The target was a protein from Burkholderiales that contains a domain of the ATP-dependent DNA ligase family. Its binding site combined a largely hydrophobic patch of strands, the loops around that patch, one of them acidic, and a helix near the C terminus.

Target sequence: MVRLEDFKPMLLSERALGLHEPGWVYELKYHGYRVTAAFGRGAVQLRTRNGANATRWFPEISDSLAGVASSLCITDGEVCVLDDEGGSDFEALQERARHRCWYPGAKSVDYCVFDLLVDHGVDVTAEPLMLRKDALARLFREPPWGILVVPYSEQGRGQLFKQAAGRPGQEFIAKRRSSIYLPGVRTSEWVKLKRKPSKEEGRADRSMGRPSSLARLVELP

The starting design was a minibinder of 67 residues with three helices.

Starting sequence: SITEFEFKRILMLFIFLLAFSDNVLDGFNFYLENKKKMDKEQRKKFYKFFKKEFLKRYPEYKDIFED

Here is the predicted structure of the unmutated complex.
């Protein structure tokens, strides 16, 4: 019998990685609480990295997951308070989570999902990451409220990672395309990237258009 | 118009695009395609967000924006 408690989150390594190396996909790292979710046939359980049952802490996520699957699915993701600037607010999340429930004035949370571990009763952790991500995308083809599928990039132009949005606190994750999911293991196949200085930072692609023709495209609404 | 959930998803996707795209036109095309889905107030918010984040990545294009 497949159980949520058997799927402790796989952990990142921190190391240098050449941005030109083949075989990797890239994600932005969102700052929140690591949460695995089991859901199917209306049942939902959320479990934090440390094993706490968070189902009642985030009822908007639990309610949204309740109708997604006809049988057991288990996902891996990050619960965040997203802001209106494309980022996340960890202090707001900590305050929200301290209450262990919804309360009047609570900031909404979103579940930023990036992996699928059990697909309708089938343990898929031995499948390559890219197959798990394909299945995840199919599961959330029409995501409900508060569920965000984390995008990934296969692009190999590494110098532009160094320029990523000009957001000095933004972290990035490289994941090997072929990696399997090993519950609870600190893997070398999922790497938190350290931003390093580069003299090539900020360079635009050679396909850029002329500034005057572009001005008409960004008119204030 | 779009929901608040859809709006936050678009913001998240734009940050992702700026992080990993090496073609400046991807940013403009993303902006143009998504603003079509928005009402007037959403477009005001989206334009302010787009201008701010786009210029962090491509400061050389500051002259094409209105205040």
């Amino acid at each position: 019998m497949v159980r949520l408690e058997d799927f402790k989150p796989m952990l990142l390594s921190e190391r240098a990685l050449g941005l030109h190396e083949p075989g990797w996909v890239y994600e932005l790292k969102y700052h929140g609480y690591r949460v695995t979710a089991a859901f199917g046939r209306g049942a939902v359980q959320l479990r934090t990295r440390n094993g706490a049952n968070a189902t009642r802490w985030f009822p908007e996520i639990s309610d949204s997951l309740a109708g997604v699957a006809s049988s057991l699915c288990i996902t891996d993701g990050e619960v965040c308070v997203l802001d209106d600037e494309g980022g996340s607010d960890f202090e707001a999340l900590q305050e929200r989570a301290r209450h262990r429930c919804w309360y009047p004035g609570a900031k909404s949370v979103d579940y930023c999902v990036f992996d699928l571990l059990v697909d309708h009763g089938v343990d898929v952790t031995a499948e390559p990451l890219m197959l798990r991500k394909d299945a995840l995308a199919r599961l959330f083809r029409e995501p409900p409220w508060g569920i965000l599928v984390v995008p990934y990039s296969e692009q190999g132009r590494g110098q532009l990672f160094k320029q990523a949005a000009g957001r000095p606190g933004q972290e990035f994750i490289a994941k090997r395309r072929s990696s399997i999911y090993l519950p609870g293991v600190r893997t070398s196949e999922w790497v938190k990237l350290k931003r390093k200085p580069s003299k090539e930072e900020g360079r635009a692609d050679r396909s850029m258009g002329r500034p005057s023709s572009l001005a008409r495209l960004v008119e204030l609404p | 118009s779009i929901t608040e959930f859809e709006f936050k998803r678009i913001l998240m996707l734009f940050i992702f695009l700026l992080a990993f795209s090496d073609n400046v036109l991807d940013g403009f095309n993303f902006y143009l395609e998504n603003k079509k889905k928005m009402d007037k107030e959403q477009r005001k918010k989206f334009y302010k967000f787009f201008k701010k984040e786009f210029l962090k990545r491509y400061p050389e294009y500051k002259d094409i924006f209105e205040d």

All structures and binding effects described here were predicted by computation, and none was measured in an experiment.

The binder's first helix lay across the strands, meeting target residues such as Leu28 and Leu148. Its third helix ran past the target's Glu85 and Arg167, while its second helix and tail gathered around the target's Leu214 and Val218. Each trial made one or more replacements in the best design so far, called the baseline, and was judged against it.

## Trial 1: R57K

The binder's Arg57, in the third helix, only grazed the target's Gln163 and Gly202. When it came to R57K, predicted binding became far worse, and the starting design remained the baseline.

The variant could not be placed on the target with confidence. Lysine preserved the positive charge, and the sparse contacts of the arginine did not explain so large a loss.

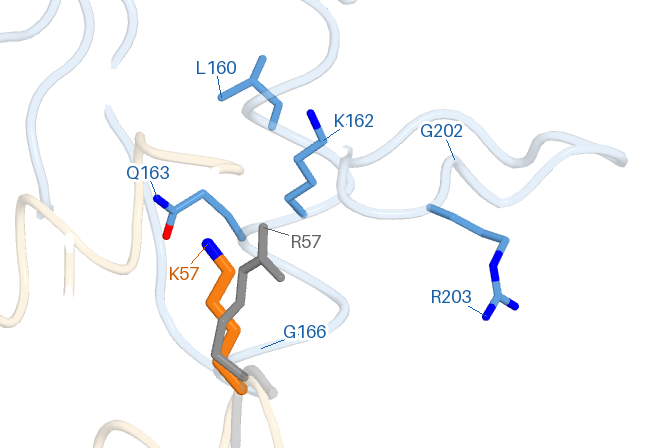
R57K near target residues Lys162, Gln163 and Gly202, with the old side chain in gray, the new one in orange and the target's residues in blue. Here and below, any dashes link polar atoms that lie close in one sampled model; the text goes by what most predictions agree on, which may be fewer bonds.

## Trial 2: F20Y

Phe20, in the binder's first helix, nestled among the target's Tyr26, Glu27, Leu28, Ser153 and Phe172. With F20Y, computed binding deteriorated sharply against the baseline, and the replacement was dropped.

No reliable bound arrangement emerged. Tyrosine adds only a hydroxyl, but in this largely hydrophobic setting that group may have lacked either room or a hydrogen-bonding partner.

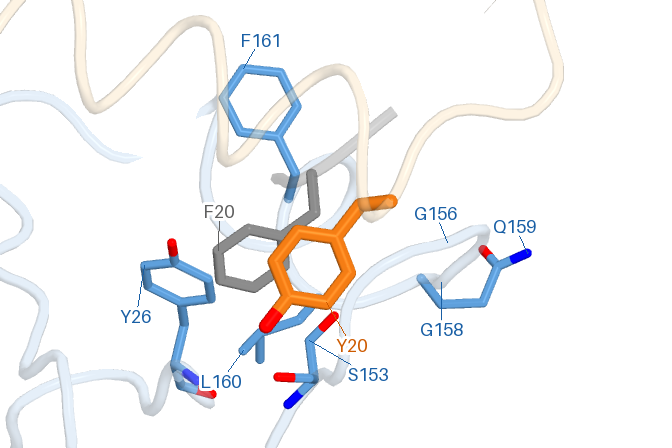
F20Y beside target residues Tyr26, Ser153 and Phe161.

## Trial 3: L18W and F49Y

The binder's Leu18, in the first helix, brushed the target's Ala164, and its Phe49, in the third, rested on the target's Glu85 and Gly86. Carrying L18W and F49Y, the binder was impaired in predicted binding, so neither was kept.

Trp18 found no lasting partner on the target. Tyr49 stayed against Glu85 and hydrogen-bonded to its backbone, but no longer covered Gly86. The new bond was apparently insufficient to offset the other changes, although the loss could not be assigned to either replacement.

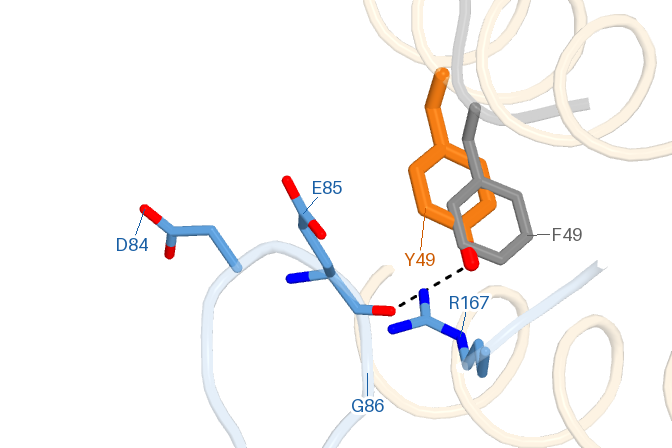
F49Y beside target residues Asp84, Glu85 and Gly86.

## Trial 4: F5W

Phe5, near the start of the binder's first helix, lay along the target's Trp145, Gly146, Ile147 and Leu148. In the case of F5W, modelled binding got better, and the variant became the baseline.

Trp5 retained contact with Trp145 and Gly146 and formed a hydrogen bond to the target's Asp110. Unlike a phenyl ring, an indole carries an NH donor. The gain probably reflected how well a broad aromatic face with a polar edge suited this border of the hydrophobic patch.

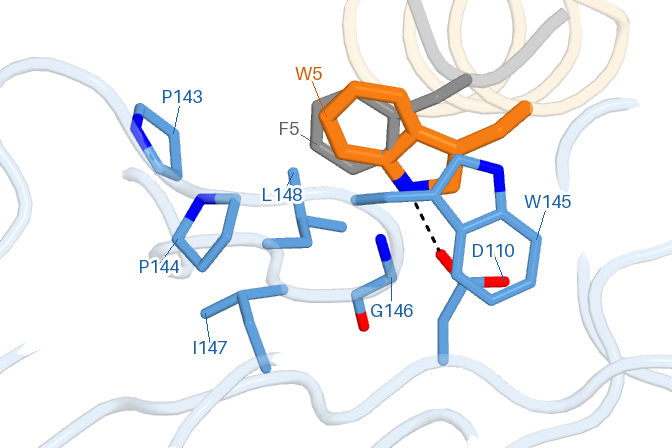
F5W among target residues Asp110, Trp145, Gly146 and Leu148.

## Trial 5: F16H

Phe16, in the binder's first helix, pressed against the target's Leu28, Pro151, Tyr152 and Ser153. With F16H, predicted binding deteriorated relative to the baseline, and phenylalanine was retained.

His16 hydrogen-bonded to the backbone of Tyr152 and preserved the other contacts except that with Leu28. Elsewhere, the binder's Lys8 gained a salt bridge and its Asp22 lost one. The smaller, more polar ring likely gave up more in hydrophobic burial than its hydrogen bond returned.

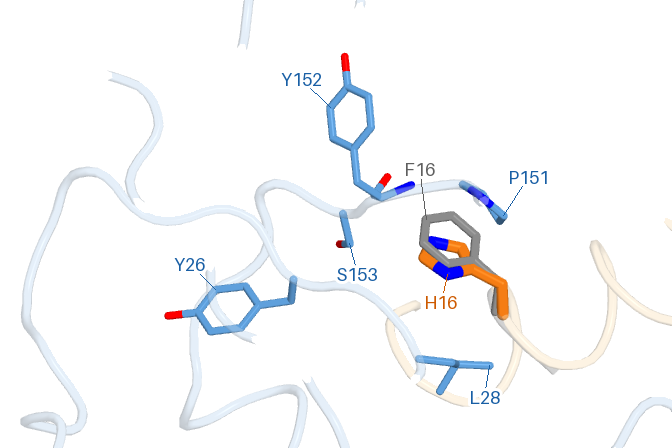
F16H beside target residues Leu28, Pro151, Tyr152 and Ser153.

## Trial 6: M12Y and I15D

In the binder's first helix, Met12 touched the target's Tyr30 and Leu148, and Ile15 touched the target's Leu28, Gly86 and Arg167. Carrying M12Y and I15D, the binder was severely impaired in computed binding, and the baseline stood.

The new contacts looked attractive. Tyr12 additionally reached the target's Leu82 and Pro151, while Asp15 made a hydrogen bond to Tyr30 and a salt bridge with Arg167. Stripping water from a carboxylate is costly, however, and that cost may have outweighed these bonds. Burial of the tyrosine hydroxyl could also have contributed, since neither replacement was tested alone.

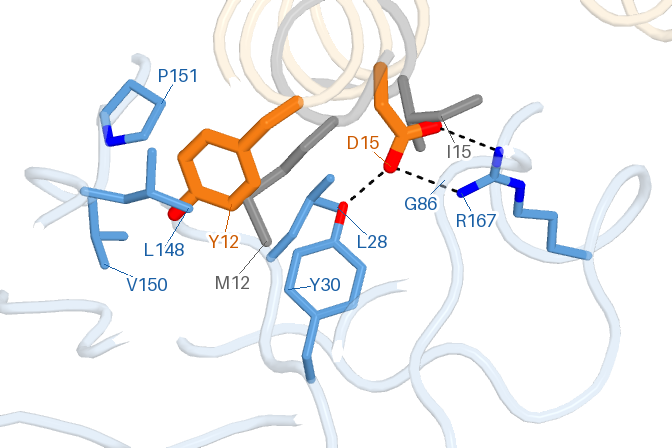
M12Y and I15D among target residues Leu28, Tyr30, Leu148 and Arg167.

## Trial 7: I64V

Ile64, in the binder's tail, leaned on the target's Pro211, Leu214 and Val218 in the baseline. As for I64V, predicted binding stayed about where it was, and the replacement was not adopted.

Val64 still met Leu214 and Val218, and touched the target's Arg210 in place of Pro211. A slightly smaller branched hydrophobic residue seemed to serve about equally well.

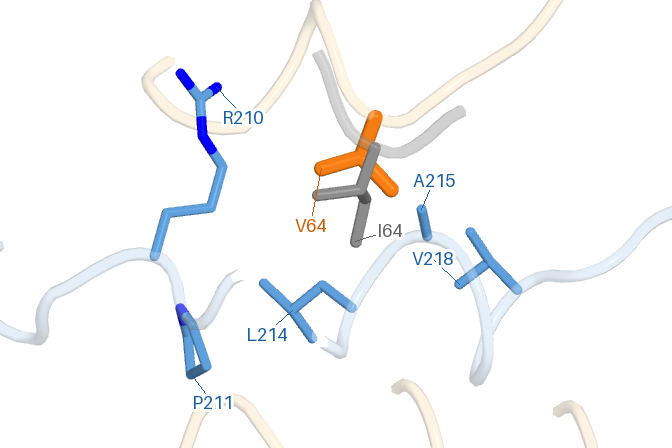
I64V beside target residues Arg210, Pro211, Leu214 and Val218.

## Trial 8: L11K and R57K

The binder's Leu11, in the first helix, rested against the target's Asp84, while its Arg57 now skimmed the target's Lys162, Arg203, Ala204 and Arg206. With L11K and R57K, modelled binding fell below that of the baseline, and both were discarded.

Lys11 hydrogen-bonded to the backbone of Asp84 without forming a salt bridge, and Lys57 made only glancing contact with the target's Gly166 and Arg206. Placing a positive charge by the acidic loop thus produced no ion pair there, though the contacts did not reveal which replacement caused the decline.

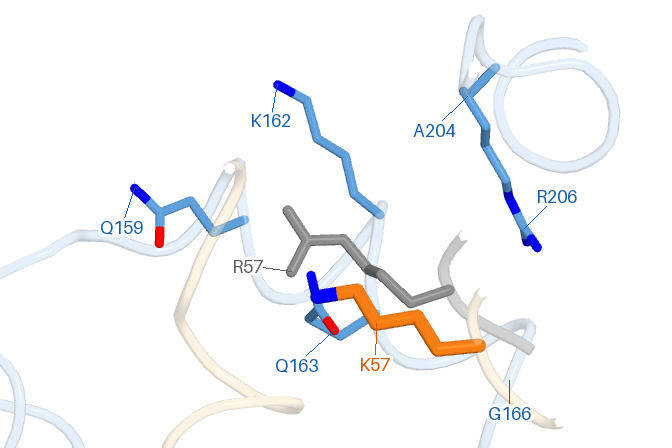
R57K near target residues Lys162, Gly166, Ala204 and Arg206.

## Trial 9: W5L and F28W

The binder's Trp5 bonded to the target's Asp110 and lay on Trp145 and Gly146. Its Phe28, in the second helix, met the target's Met208, Leu214, Leu217 and Val218. Carrying W5L and F28W, the binder was predicted to be greatly impaired in binding, and the pair was rejected.

The modelled complex was too uncertain for new contacts to be read. Leucine removed both the aromatic face and the donor at position 5, while tryptophan at position 28 may have crowded the target's helix. Either change, or both, could have been responsible.

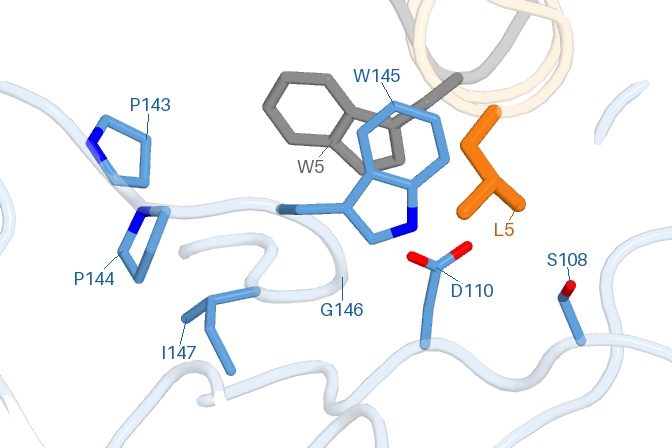
W5L among target residues Asp110, Trp145 and Gly146.

## Trial 10: M12F and R57K

The binder's Met12 sat against the target's Tyr30 and Leu148, and its Arg57 lay at the fringe of the interface. When it came to M12F with R57K, computed binding stayed roughly level, and the baseline was kept.

Phe12 added contact with the target's Pro151, Lys57 grazed the target's Gln163, and the binder shifted on the site. Because R57K had been unfavorable alone in the starting design, a benefit from phenylalanine may have masked a penalty from lysine. The different baseline and shifted position made that inference tentative.

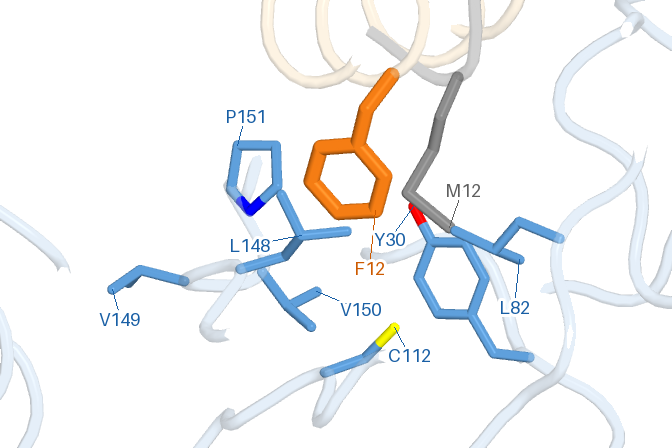
M12F beside target residues Tyr30, Leu148 and Pro151.

## Trial 11: D22E and L32Y

Asp22, in the loop after the binder's first helix, formed a salt bridge with the target's Arg157, and Leu32, in its second helix, touched the target's Leu217. With D22E and L32Y, predicted binding held about steady, and neither was carried forward.

Glu22 lost the salt bridge and lay against the target's Gln159. Tyr32 spread over the target's Leu217, Val218 and Glu219, hydrogen-bonding to the backbone of Leu217 and Glu219. A loss and a gain may have cancelled, or both may have mattered little.

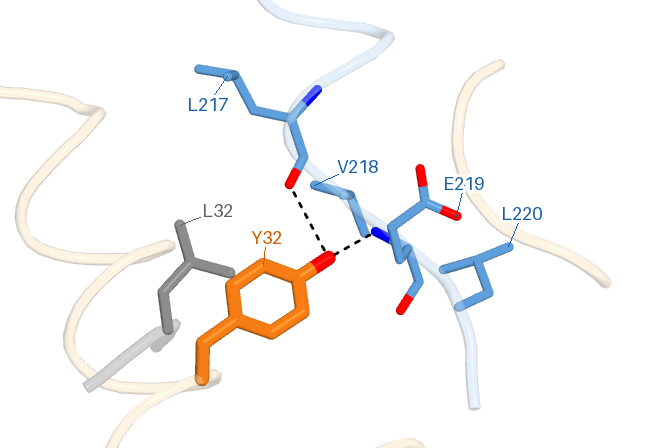
L32Y beside target residues Leu217, Val218 and Glu219.

## Trial 12: K8F and Y47F

Lys8, in the binder's first helix, lay along the target's Leu82 and Asp83 and hydrogen-bonded to the Leu82 backbone. The binder's Tyr47, in the third helix, had no persistent target contact in the baseline. Carrying K8F and Y47F, the binder was heavily impaired in modelled binding, and both were set aside.

No dependable placement on the target was found. Phenylalanine at position 8 removed a donor and a positive charge beside an acidic loop, a plausible cause, but an effect of losing the Tyr47 hydroxyl could not be excluded.

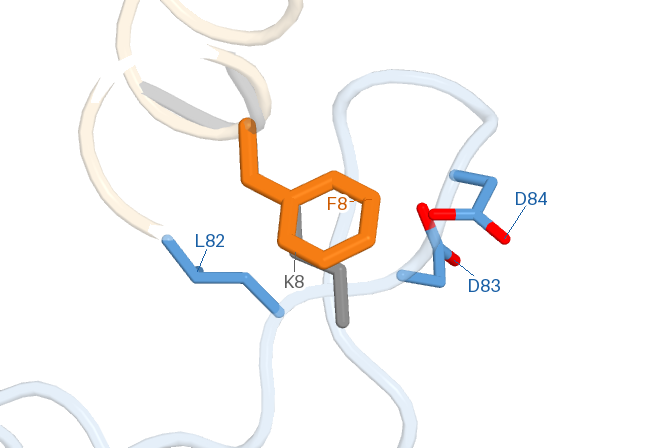
K8F near target residues Leu82, Asp83 and Asp84, with the variant superimposed on the earlier design's pose.

## Trial 13: K8V and Y31L

The binder's Lys8, bonded to the target's Leu82, was next replaced together with Tyr31, a second-helix residue that lightly touched the target's Leu217 and Val218. For K8V with Y31L, predicted binding became far worse, leaving the baseline in place.

Again the binder's position was uncertain. Both variants lacking Lys8 had fared poorly, which suggested a role for its long, charged side chain. Each had also lost a tyrosine, however, so the evidence remained circumstantial.

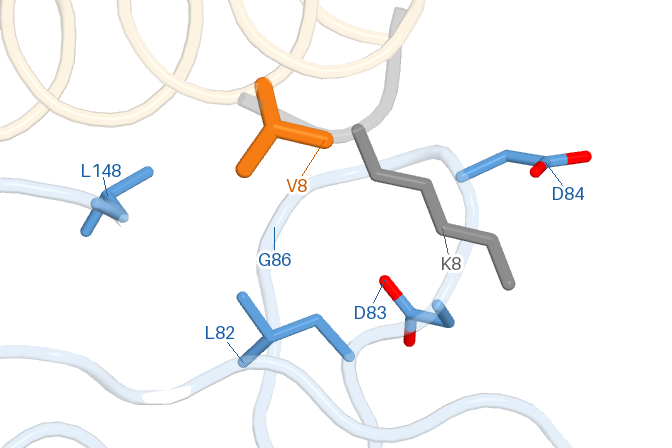
K8V near target residues Leu82, Asp83 and Asp84.

## Trial 14: F20S

In the baseline, the binder's Phe20 was surrounded by the target's Tyr26, Leu28, Ser153 and Phe172. With F20S, computed binding deteriorated, and the replacement was not kept.

Ser20 gave up those contacts and touched only the target's Phe161. Taken with F20Y, this suggested that the recess preferred a large, wholly nonpolar side chain, with serine too small to fill it and tyrosine poorly accommodated.

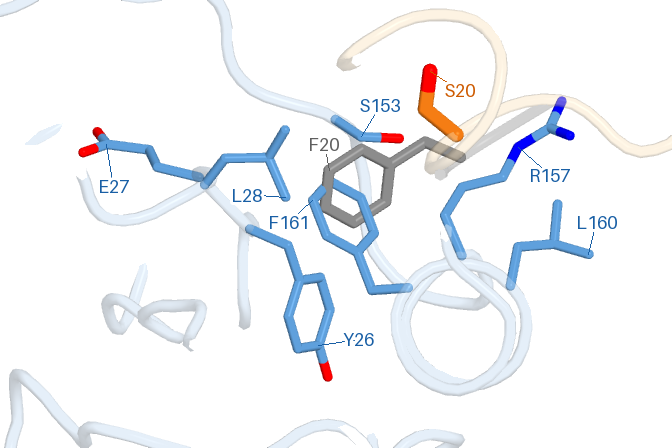
F20S among target residues Tyr26, Leu28, Ser153 and Phe161.

## Trial 15: M12F and E53Q

The binder's Met12 touched the target's Tyr30 and Leu148. Its Glu53, in the third helix, formed a salt bridge with the target's Arg167 but also lay close to the like charge of the target's Glu85. Carrying M12F and E53Q, the binder was improved in predicted binding and became the baseline.

Phe12 kept the methionine's partners and extended to the target's Leu82, Val150 and Pro151. Gln53 hydrogen-bonded to Arg167 and to the backbone of Glu85. The ring probably filled the hydrophobic patch more fully, while the neutral amide likely relieved repulsion without abandoning the arginine. Neither replacement was tried alone, so the gain belonged to the pair.

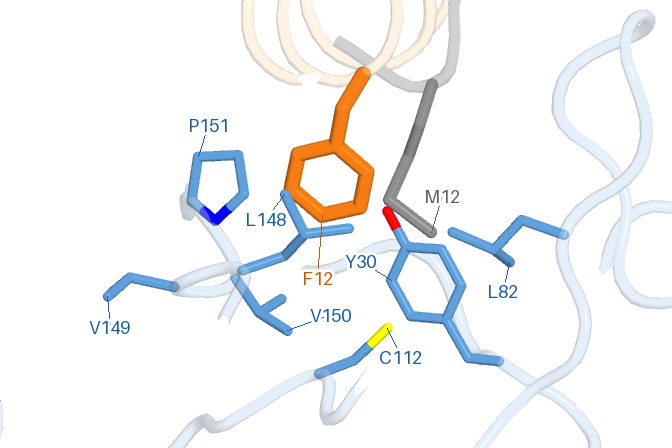
M12F among target residues Tyr30, Leu82, Leu148, Val150 and Pro151.

## The resulting design and the target's preferences

The best design came from trial 15 and carried F5W, M12F and E53Q. It was predicted to bind far better than the starting design, and its interface was modelled with confidence.

Final sequence: SITEWEFKRILFLFIFLLAFSDNVLDGFNFYLENKKKMDKEQRKKFYKFFKKQFLKRYPEYKDIFED

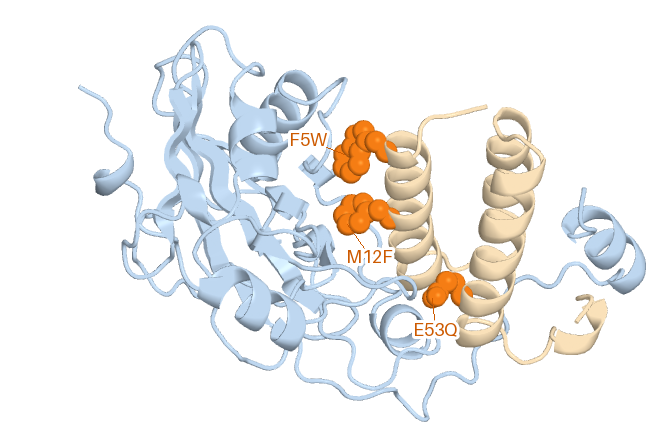
The whole final complex, with the target in pale blue, the binder in pale orange and the side chains changed by F5W, M12F and E53Q as orange spheres.

The predictions favored an aromatic ridge along the binder's first helix. Position 5 was best served by tryptophan, which in the final complex hydrogen-bonded to the target's backbone at Pro143 and Pro144. Phenylalanines at binder positions 12, 16 and 20 covered the hydrophobic patch, with Ile15 alongside. A second nonpolar group, including the binder's Phe28, Leu32 and Ile64, held the target's C-terminal helix and tolerated valine at position 64.

Around the target's charged residues, the favored design kept lysine at position 8, finally paired with the target's Asp110, and placed neutral glutamine at position 53 between the target's Glu85 and Arg167. These preferences, like those at positions 12, 15 and 28, rested on paired replacements.

The predictions argued against more polar residues at binder positions 16 and 20 and, less certainly, against aspartate at 15 or hydrophobic replacements for Lys8. They also favored keeping Arg57, for reasons its contacts did not show. New hydrogen bonds alone were a poor guide: they accompanied better predicted binding only when the nonpolar packing at the center of the site was preserved.